# Nanobody loops on an Rrf2 family regulator

The target is an Rrf2 family transcriptional regulator from Verrucomicrobiota, possibly a single domain of it. The nanobody's site spans helices, strands and the loops between them.

Target sequence: MRISQKLDYASRAMVHLARKHDGQSVVRADDIAESEAIPSSFLAQILHELKRTGLVTSRRGKTGGWKLASAPAETTLLSVVEALEPESLGQHFDTSGDSGAAVSKTWEEVRQISREILEKHTLESMATSAEPMFYI

Starting nanobody: EVQLVESGGGLVQTGDSLRLSCAASGSSSGFNGYAWFRQAPGKQRELVARVFGNGATYYADFAKVRFTISRDTAKQTVYLQMSSLRPEDTAVYYCAVVGDDGRYWGQGTQVTVSS

The predicted pose of the binder on its target:
Amino acid sequence: MRISQKLDYASRAMVHLARKHDGQSVVRADDIAESEAIPSSFLAQILHELKRTGLVTSRRGKTGGWKLASAPAETTLLSVVEALEPESLGQHFDTSGDSGAAVSKTWEEVRQISREILEKHTLESMATSAEPMFYI
Amino acid sequence: EVQLVESGGGLVQTGDSLRLSCAASGSSSGFNGYAWFRQAPGKQRELVARVFGNGATYYADFAKVRFTISRDTAKQTVYLQMSSLRPEDTAVYYCAVVGDDGRYWGQGTQVTVSS
Repeated sequence: MRISQKLDYASRAMVHLARKHDGQSVVRADDIAESEAIPSSFLAQILHELKRTGLVTSRRGKTGGWKLASAPAETTLLSVVEALEPESLGQHFDTSGDSGAAVSKTWEEVRQISREILEKHTLESMATSAEPMFYI
Repeated sequence: EVQLVESGGGLVQTGDSLRLSCAASGSSSGFNGYAWFRQAPGKQRELVARVFGNGATYYADFAKVRFTISRDTAKQTVYLQMSSLRPEDTAVYYCAVVGDDGRYWGQGTQVTVSS
């Protein structure tokens, strides 16, 4: 299984947006890039791709920026992978040869475990695990 | 003026199938994604399934085997095919779409599964 730099940066950006999410406010691309150590031009490409998937929306103008399209609890890291690089965890190998079926069974098990791990992590859970606790 | 019209809900028996439809309109640039949510009595609204702008799909665990989301891009319509319905599937089902500026909700359609 290969996690690309694009997918890693996109995941950081998504978790950042989840941390700021209040349903209304947008976050400037420059602020995301600085906070998450993502090259600005690459982040711009990533945000536009995320918009095409429906994972984020944007507001134009000088008060514009980016926000999640759905609540943080509604989006898993698996859904980010499925939206951006659906082939990353879905490849299958042929079962040819005397050992092909046995080896393929092991790869399928690794694939299923990977998907289960990614499905357990919501953007909400990743956003809150990184924040200090504040008491009111 | 994004408008969503859900249809296909109703009263059915355990084991029946049902197909929900949601027609979306009011965006000149189209929509970047579709989803179905549900809210059972006394419970929080929960995701059932999504179809992303690139056509990839995502299902909640309870829906993976029994439900299929699909879309007709030309009609700007999303469907939810529900099979082997159970009483615990009883809920109001909501369609949602993502436009350029935000997410929009339908009014909901009631699905009731009797034992």

All structures here are computed, and each mutation's effect is inferred from the predicted interface rather than measured. Numbering runs sequentially along each chain, not by an antibody scheme, and residues belong to the nanobody unless marked as the target's.

At the start, CDR2 lies against target T53, L55, S79 and A83, CDR1 reaches target K51, and CDR3 extends across target G54, A69, S70 and E74. Each round mutates the incumbent, the best design so far.

## CDR2 and CDR3 at the target's helices and strand

Round 1 pairs Y59F in CDR2 with G102P in CDR3, and predicted affinity decreases sharply. Y59 only grazes target E119, as G102 does target T57, and the variant cannot be placed reliably. Such light contacts do not explain the loss, though proline could distort the loop.

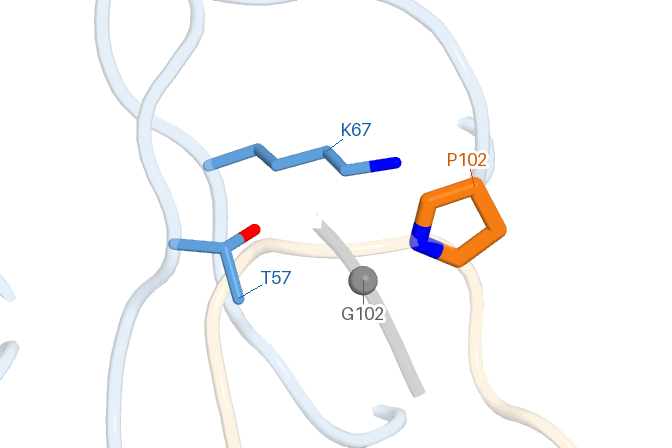
G102P overlaid on the earlier pose near target T57 and K67, with the old side chain gray, the new one orange and target residues blue. The close-ups each come from a single predicted structure, whose polar contacts are dashed; only those that persist from model to model count as bonds in the text.

In round 2, G53D and Y58S make a much poorer predicted binder, with no dependable pose. In the incumbent's CDR2, G53 forms a backbone-to-backbone hydrogen bond with target T53, while Y58 hydrogen-bonds to target T76 and rests against target L78 and S79. Aspartate may crowd the close backbone approach, and serine offers little of tyrosine's surface.

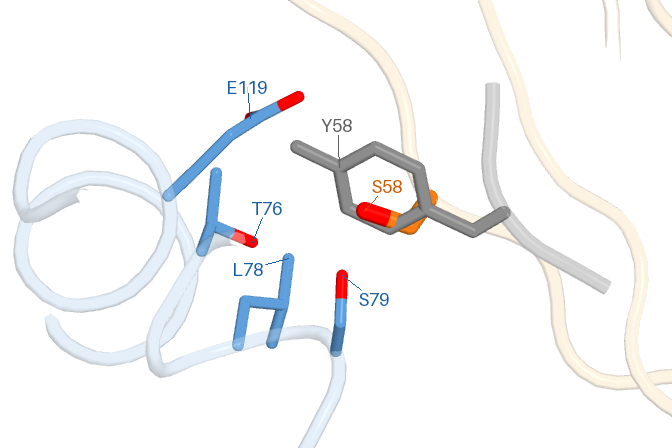
Y58S beside target T76, L78, S79 and E119.

Round 3, G53S with A56R, is predicted to diminish binding greatly. G53 supplies the backbone bond to target T53, whereas A56 merely brushes target E82. Arginine might seem suited to that glutamate, but no convincing complex emerges. Even serine may be too large at position 53, or the arginine may not fit.

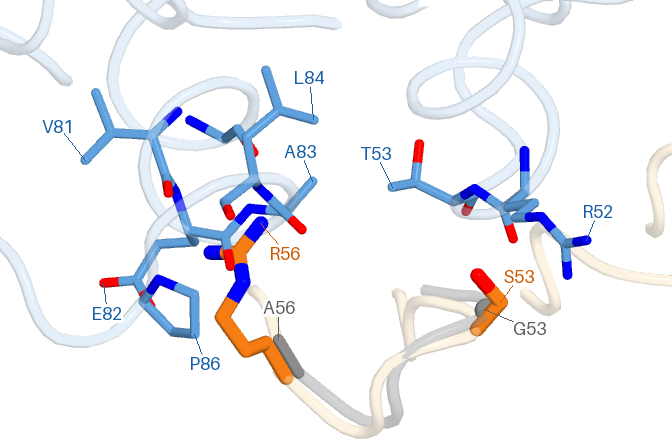
G53S and A56R on the earlier pose, near target R52, T53, E82 and A83.

Round 4 puts D100F and G102S into CDR3; predicted affinity falls steeply. D100 lies against target K51 and G102 skims target T57, but their replacements have no trustworthy placement. Exchanging a carboxylate near lysine for a bulky ring is one possible cost.

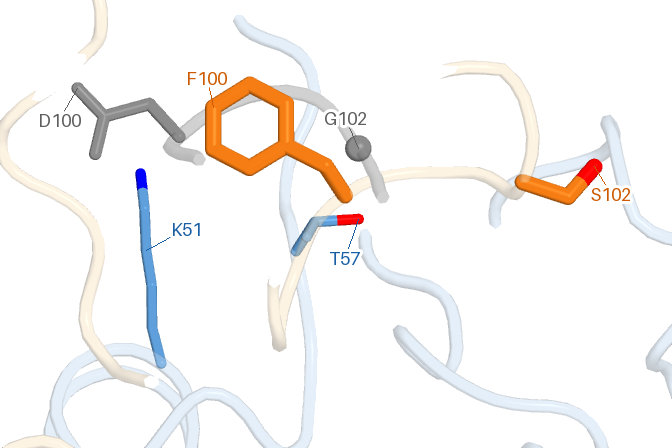
D100F and G102S on the earlier pose, near target K51 and T57.

With F52I and G53E, round 5 yields a far poorer predicted binder whose orientation is uncertain. F52 ordinarily covers target T53, L55, S79 and A83, beside the G53 backbone bond. A beta-branched side chain and a long, charged neighbor could each upset this snug arrangement.

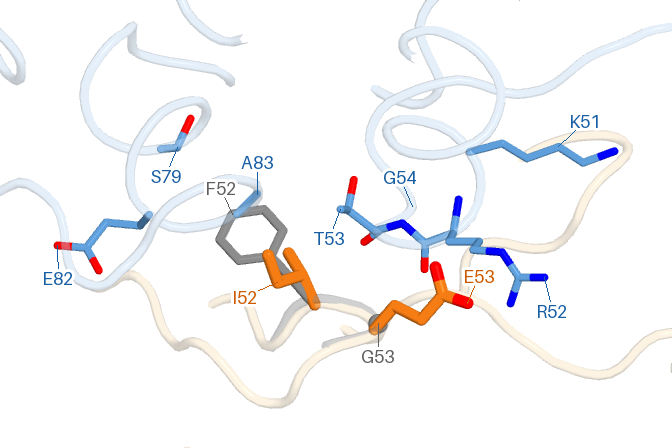
F52I and G53E on the earlier pose, near target T53, S79 and A83.

Round 6 combines F52L with G102A, and predicted affinity increases. L52 keeps the packing against target T53, L55 and A83 but gives up target S79, while A102 still only grazes target T57. R50 gains a hydrogen bond to target S79, and N54 now meets target T53 and bonds to the backbone of target E82. Y58 loses its bond to target T76. The smaller leucine may let CDR2 settle while staying hydrophobic, although the mutations are not separated. Both enter the incumbent.

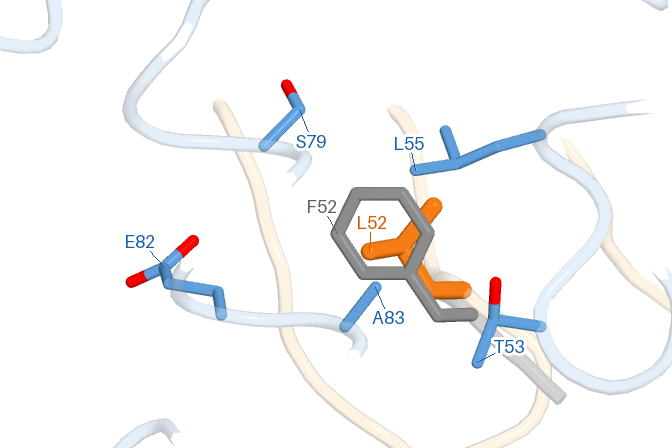
F52L among target T53, L55, S79, E82 and A83.

## The CDR3 backbone and neighboring loops

A56I and D101Q, in round 7, are predicted to diminish binding severely, leaving no credible pose. A56 has only a glancing contact with target E82, while D101 has a backbone hydrogen bond with target T57. Glutamine could in principle keep that bond, so altered loop shape, lost charge or isoleucine's bulk may be responsible.

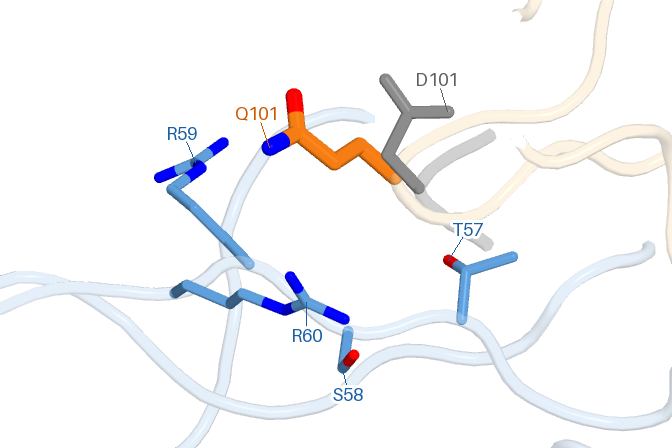
D101Q beside target T57, S58, R59 and R60.

Round 8 tries S29G in CDR1 and G99D in CDR3, leaving predicted affinity about the same. Position 29 has no lasting target contact in either form, and D99 skims target T57 just as glycine does. Neither mutation is kept.

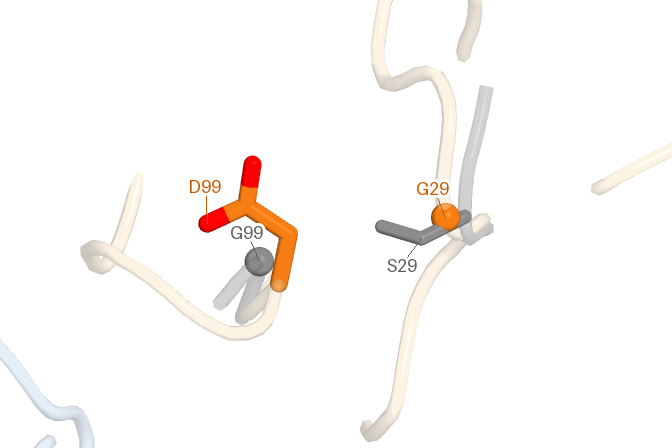
G99D and S29G, with no target residue close enough to draw.

Round 9 introduces L52S and D101T, giving a much poorer predicted binder that cannot be positioned with confidence. Small, polar serine would probably surrender leucine's packing against target T53, L55 and A83. Threonine may also disturb the backbone bond between position 101 and target T57.

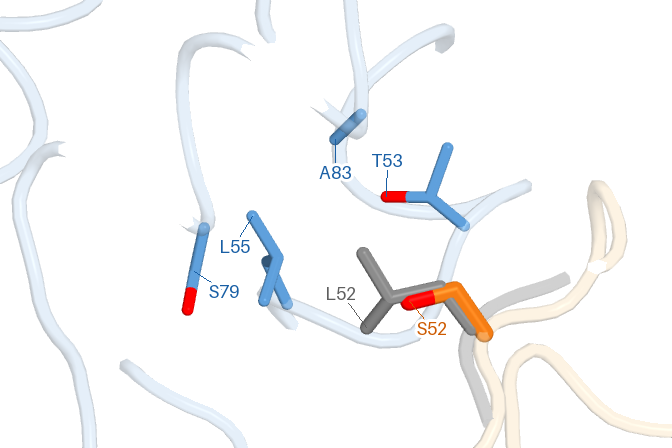
L52S on the earlier pose, near target T53, L55, S79 and A83.

After N32W and D100Y in round 10, predicted affinity decreases heavily. The incumbent's N32 bonds to the backbone of target K51 and leans on target R52. D100 touches target K51 and pairs backbones with target S58. The variant's contacts are unresolved, but two large aromatics may overfill this polar region.

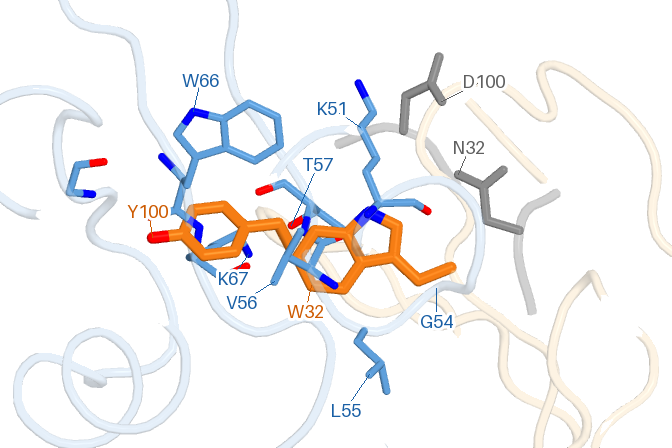
N32W and D100Y on the earlier pose, near target K51, T57 and W66.

Round 11's V98T and A102L are predicted to diminish binding greatly, and no reliable pose remains. V98 sits against target G54 and A69, where threonine would bring a hydroxyl into a largely nonpolar contact. A102 hardly reaches target T57, yet leucine may need more room than the loop allows.

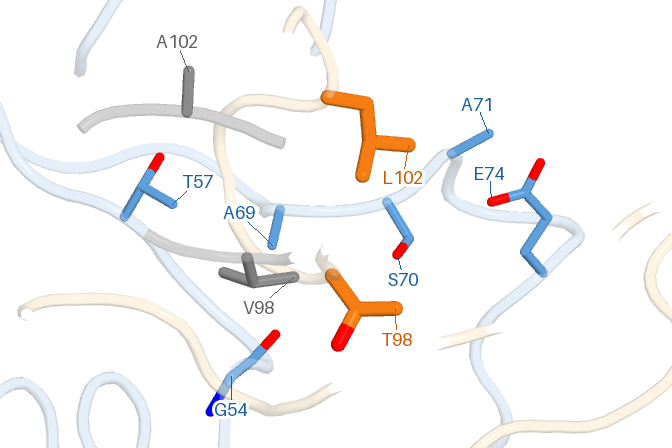
V98T and A102L on the earlier pose, near target G54, T57 and A69.

## CDR1 and the contacts on either side

Round 12, N32Y with R103Q, gives a poorer predicted binder. Y32 lies against target K51 and R52 but lacks asparagine's hydrogen bond to the target backbone. Q103 keeps a hydrogen bond to target S70, losing arginine's packing there and its salt bridge with target E74. R50 also loses its bond to target S79. A new salt bridge from D100 to target K51 and packing of Y58 against target T76 apparently do not compensate.

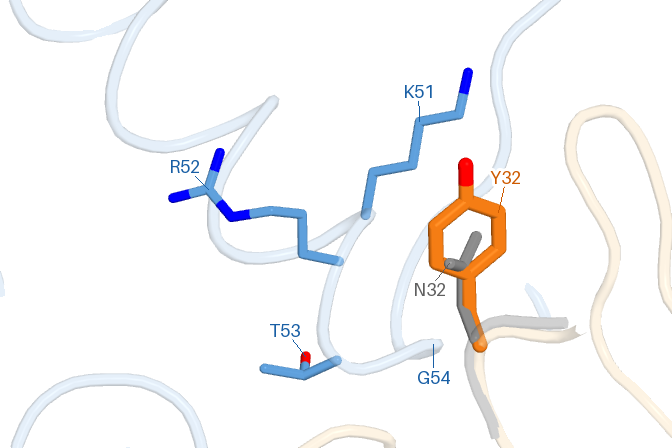
N32Y beside target K51, R52, T53 and G54.

S28E and S29G leave predicted binding essentially unchanged in round 13. Neither position steadily engages the target before or after, which may explain the tolerance. N32 gains a backbone-to-backbone bond with target G54, but the incumbent stays.

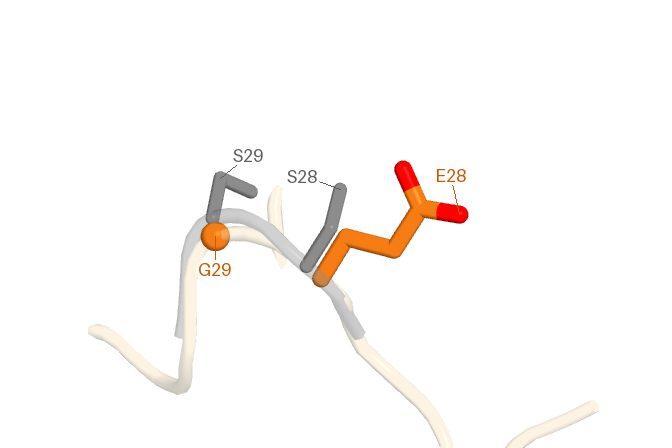
S28E and S29G, with no target residue within drawing range.

Round 14 brings G53D and D101Q together, and predicted affinity drops sharply, with no clear pose. The original residues make backbone bonds with target T53 and T57, respectively. Each mutation has already appeared in an unfavorable pair, which casts suspicion on both without isolating either.

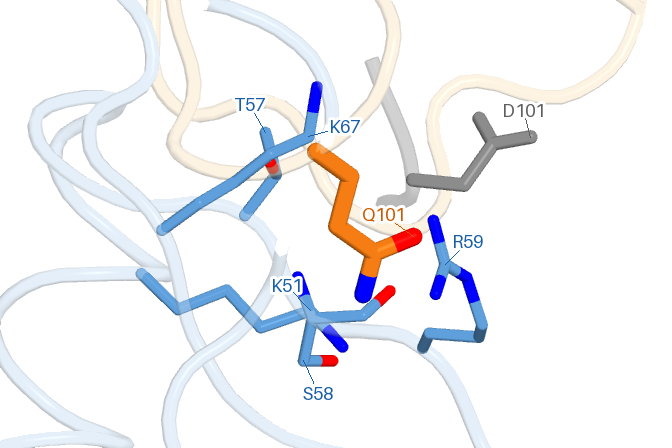
D101Q on the earlier pose, near target T57, S58 and R59.

In round 15, G53L and D101Y produce a far poorer predicted binder. The same two backbone bonds are at stake, and the new contacts cannot be established. Acidic, small polar and hydrophobic replacements for G53 have all accompanied large losses, suggesting a need for glycine's size or flexibility.

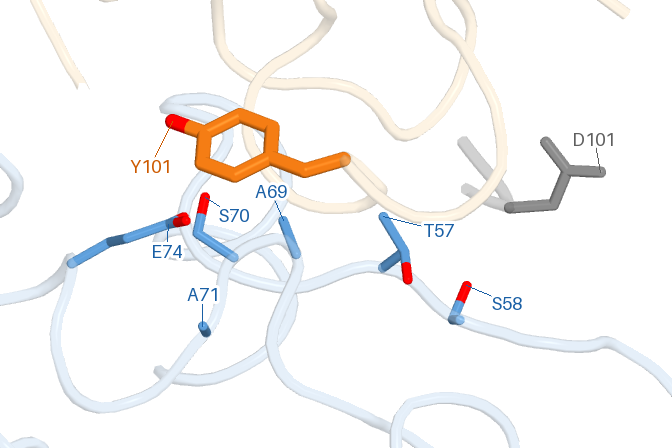
D101Y on the earlier pose, near target T57, S58, A69 and S70.

Round 16 couples S29G with G33A and is predicted to boost binding. Position 29 still has no steady contact. Where G33 only brushes target T53, A33 packs against target G54, although N54 loses its packing with target T53. The added methyl plausibly fills space beside the target's glycine, but G33A is not tested alone, so the gain belongs to the pair. Both are carried forward.

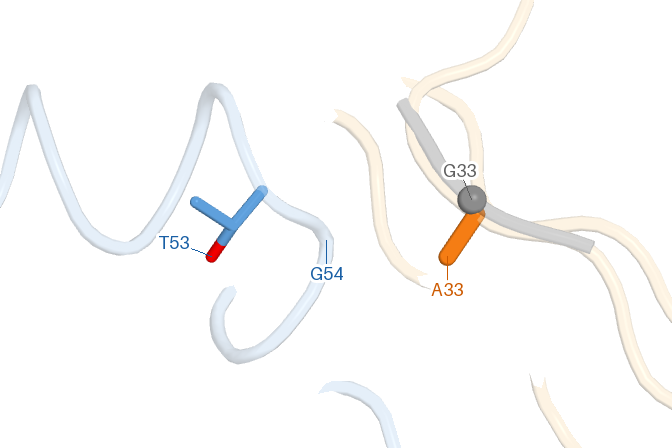
G33A beside target T53 and G54.

G99Y and D100G follow in round 17, and predicted affinity decreases steeply. G99 lightly touches target T57 and D100 pairs backbones with target S58; the variant has no dependable placement. Glycine could loosen that pairing, and tyrosine may be too bulky where aspartate is tolerated.

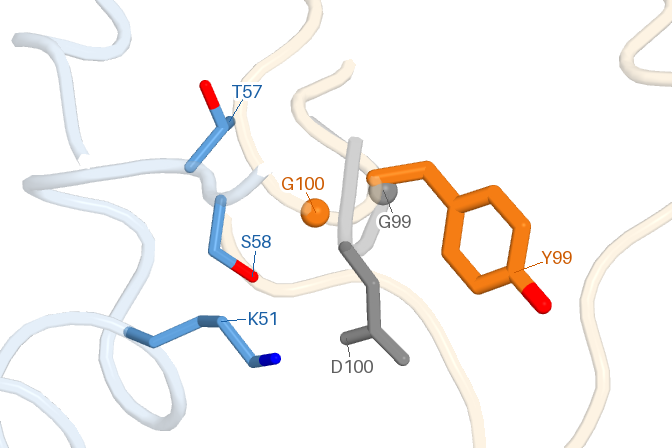
D100G and G99Y on the earlier pose, near target K51, T57 and S58.

Round 18 changes CDR2 with L52R and N54L, making a much poorer predicted binder. R52 still lies against target T53 and L55 and bonds to the former's backbone, but loses target A83. L54 cannot reproduce asparagine's hydrogen bonds to the backbone of target E82 and A83, and only grazes target R52. The nanobody shifts, costing A33 its packing against target G54 and R50 its bonds to target E74 and S79. A local mismatch thus appears to spread across the interface.

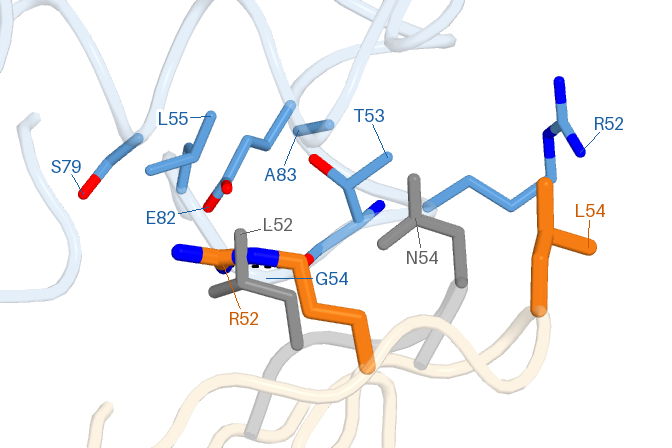
L52R and N54L near target R52, T53, L55, E82 and A83.

## The whole interface

The best design comes from round 16 and carries S29G, G33A, F52L and G102A. It is a far better predicted binder than the start, with a confidently modelled interface.

Final nanobody: EVQLVESGGGLVQTGDSLRLSCAASGSSGGFNAYAWFRQAPGKQRELVARVLGNGATYYADFAKVRFTISRDTAKQTVYLQMSSLRPEDTAVYYCAVVGDDARYWGQGTQVTVSS

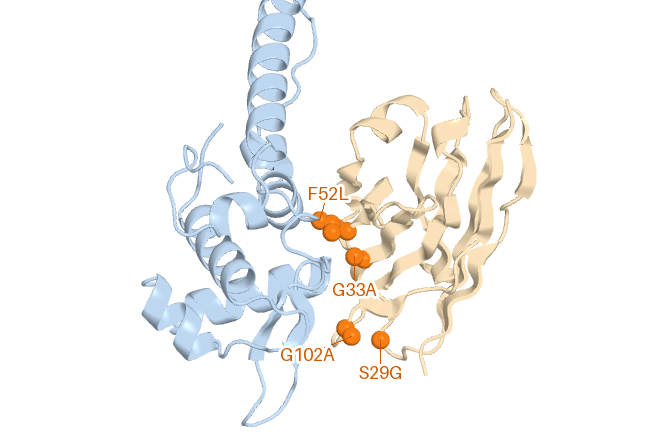
The final complex, with the target pale blue, the nanobody pale orange and side chains that differ from the start as orange spheres.

The predictions favor compact nonpolar side chains at the center: L52 against target T53, L55 and A83, A33 against target G54, and V98 against target G54 and A69. They also favor keeping G53, D100 and D101, where the loops approach closely enough for backbone hydrogen bonds.

Around that center, the preferred side chains are polar. N32 bonds to the backbone of target K51, and N54 to that of target E82 and A83. R50 reaches target E74 and S79, while R103 engages target A69, S70 and E74. From the framework, F37 rests against target E74 and K64 forms a salt bridge with target E119, although the like-charged D61 also lies nearby.

Because mutations come in pairs, rules for single positions remain inferences. The predictions argue against replacing G53, putting polar or charged residues at 52, adding aromatic bulk at 32 or 99–101, and giving up the polar contacts of N54 and R103. Positions 28 and 29 appear to leave room for variation.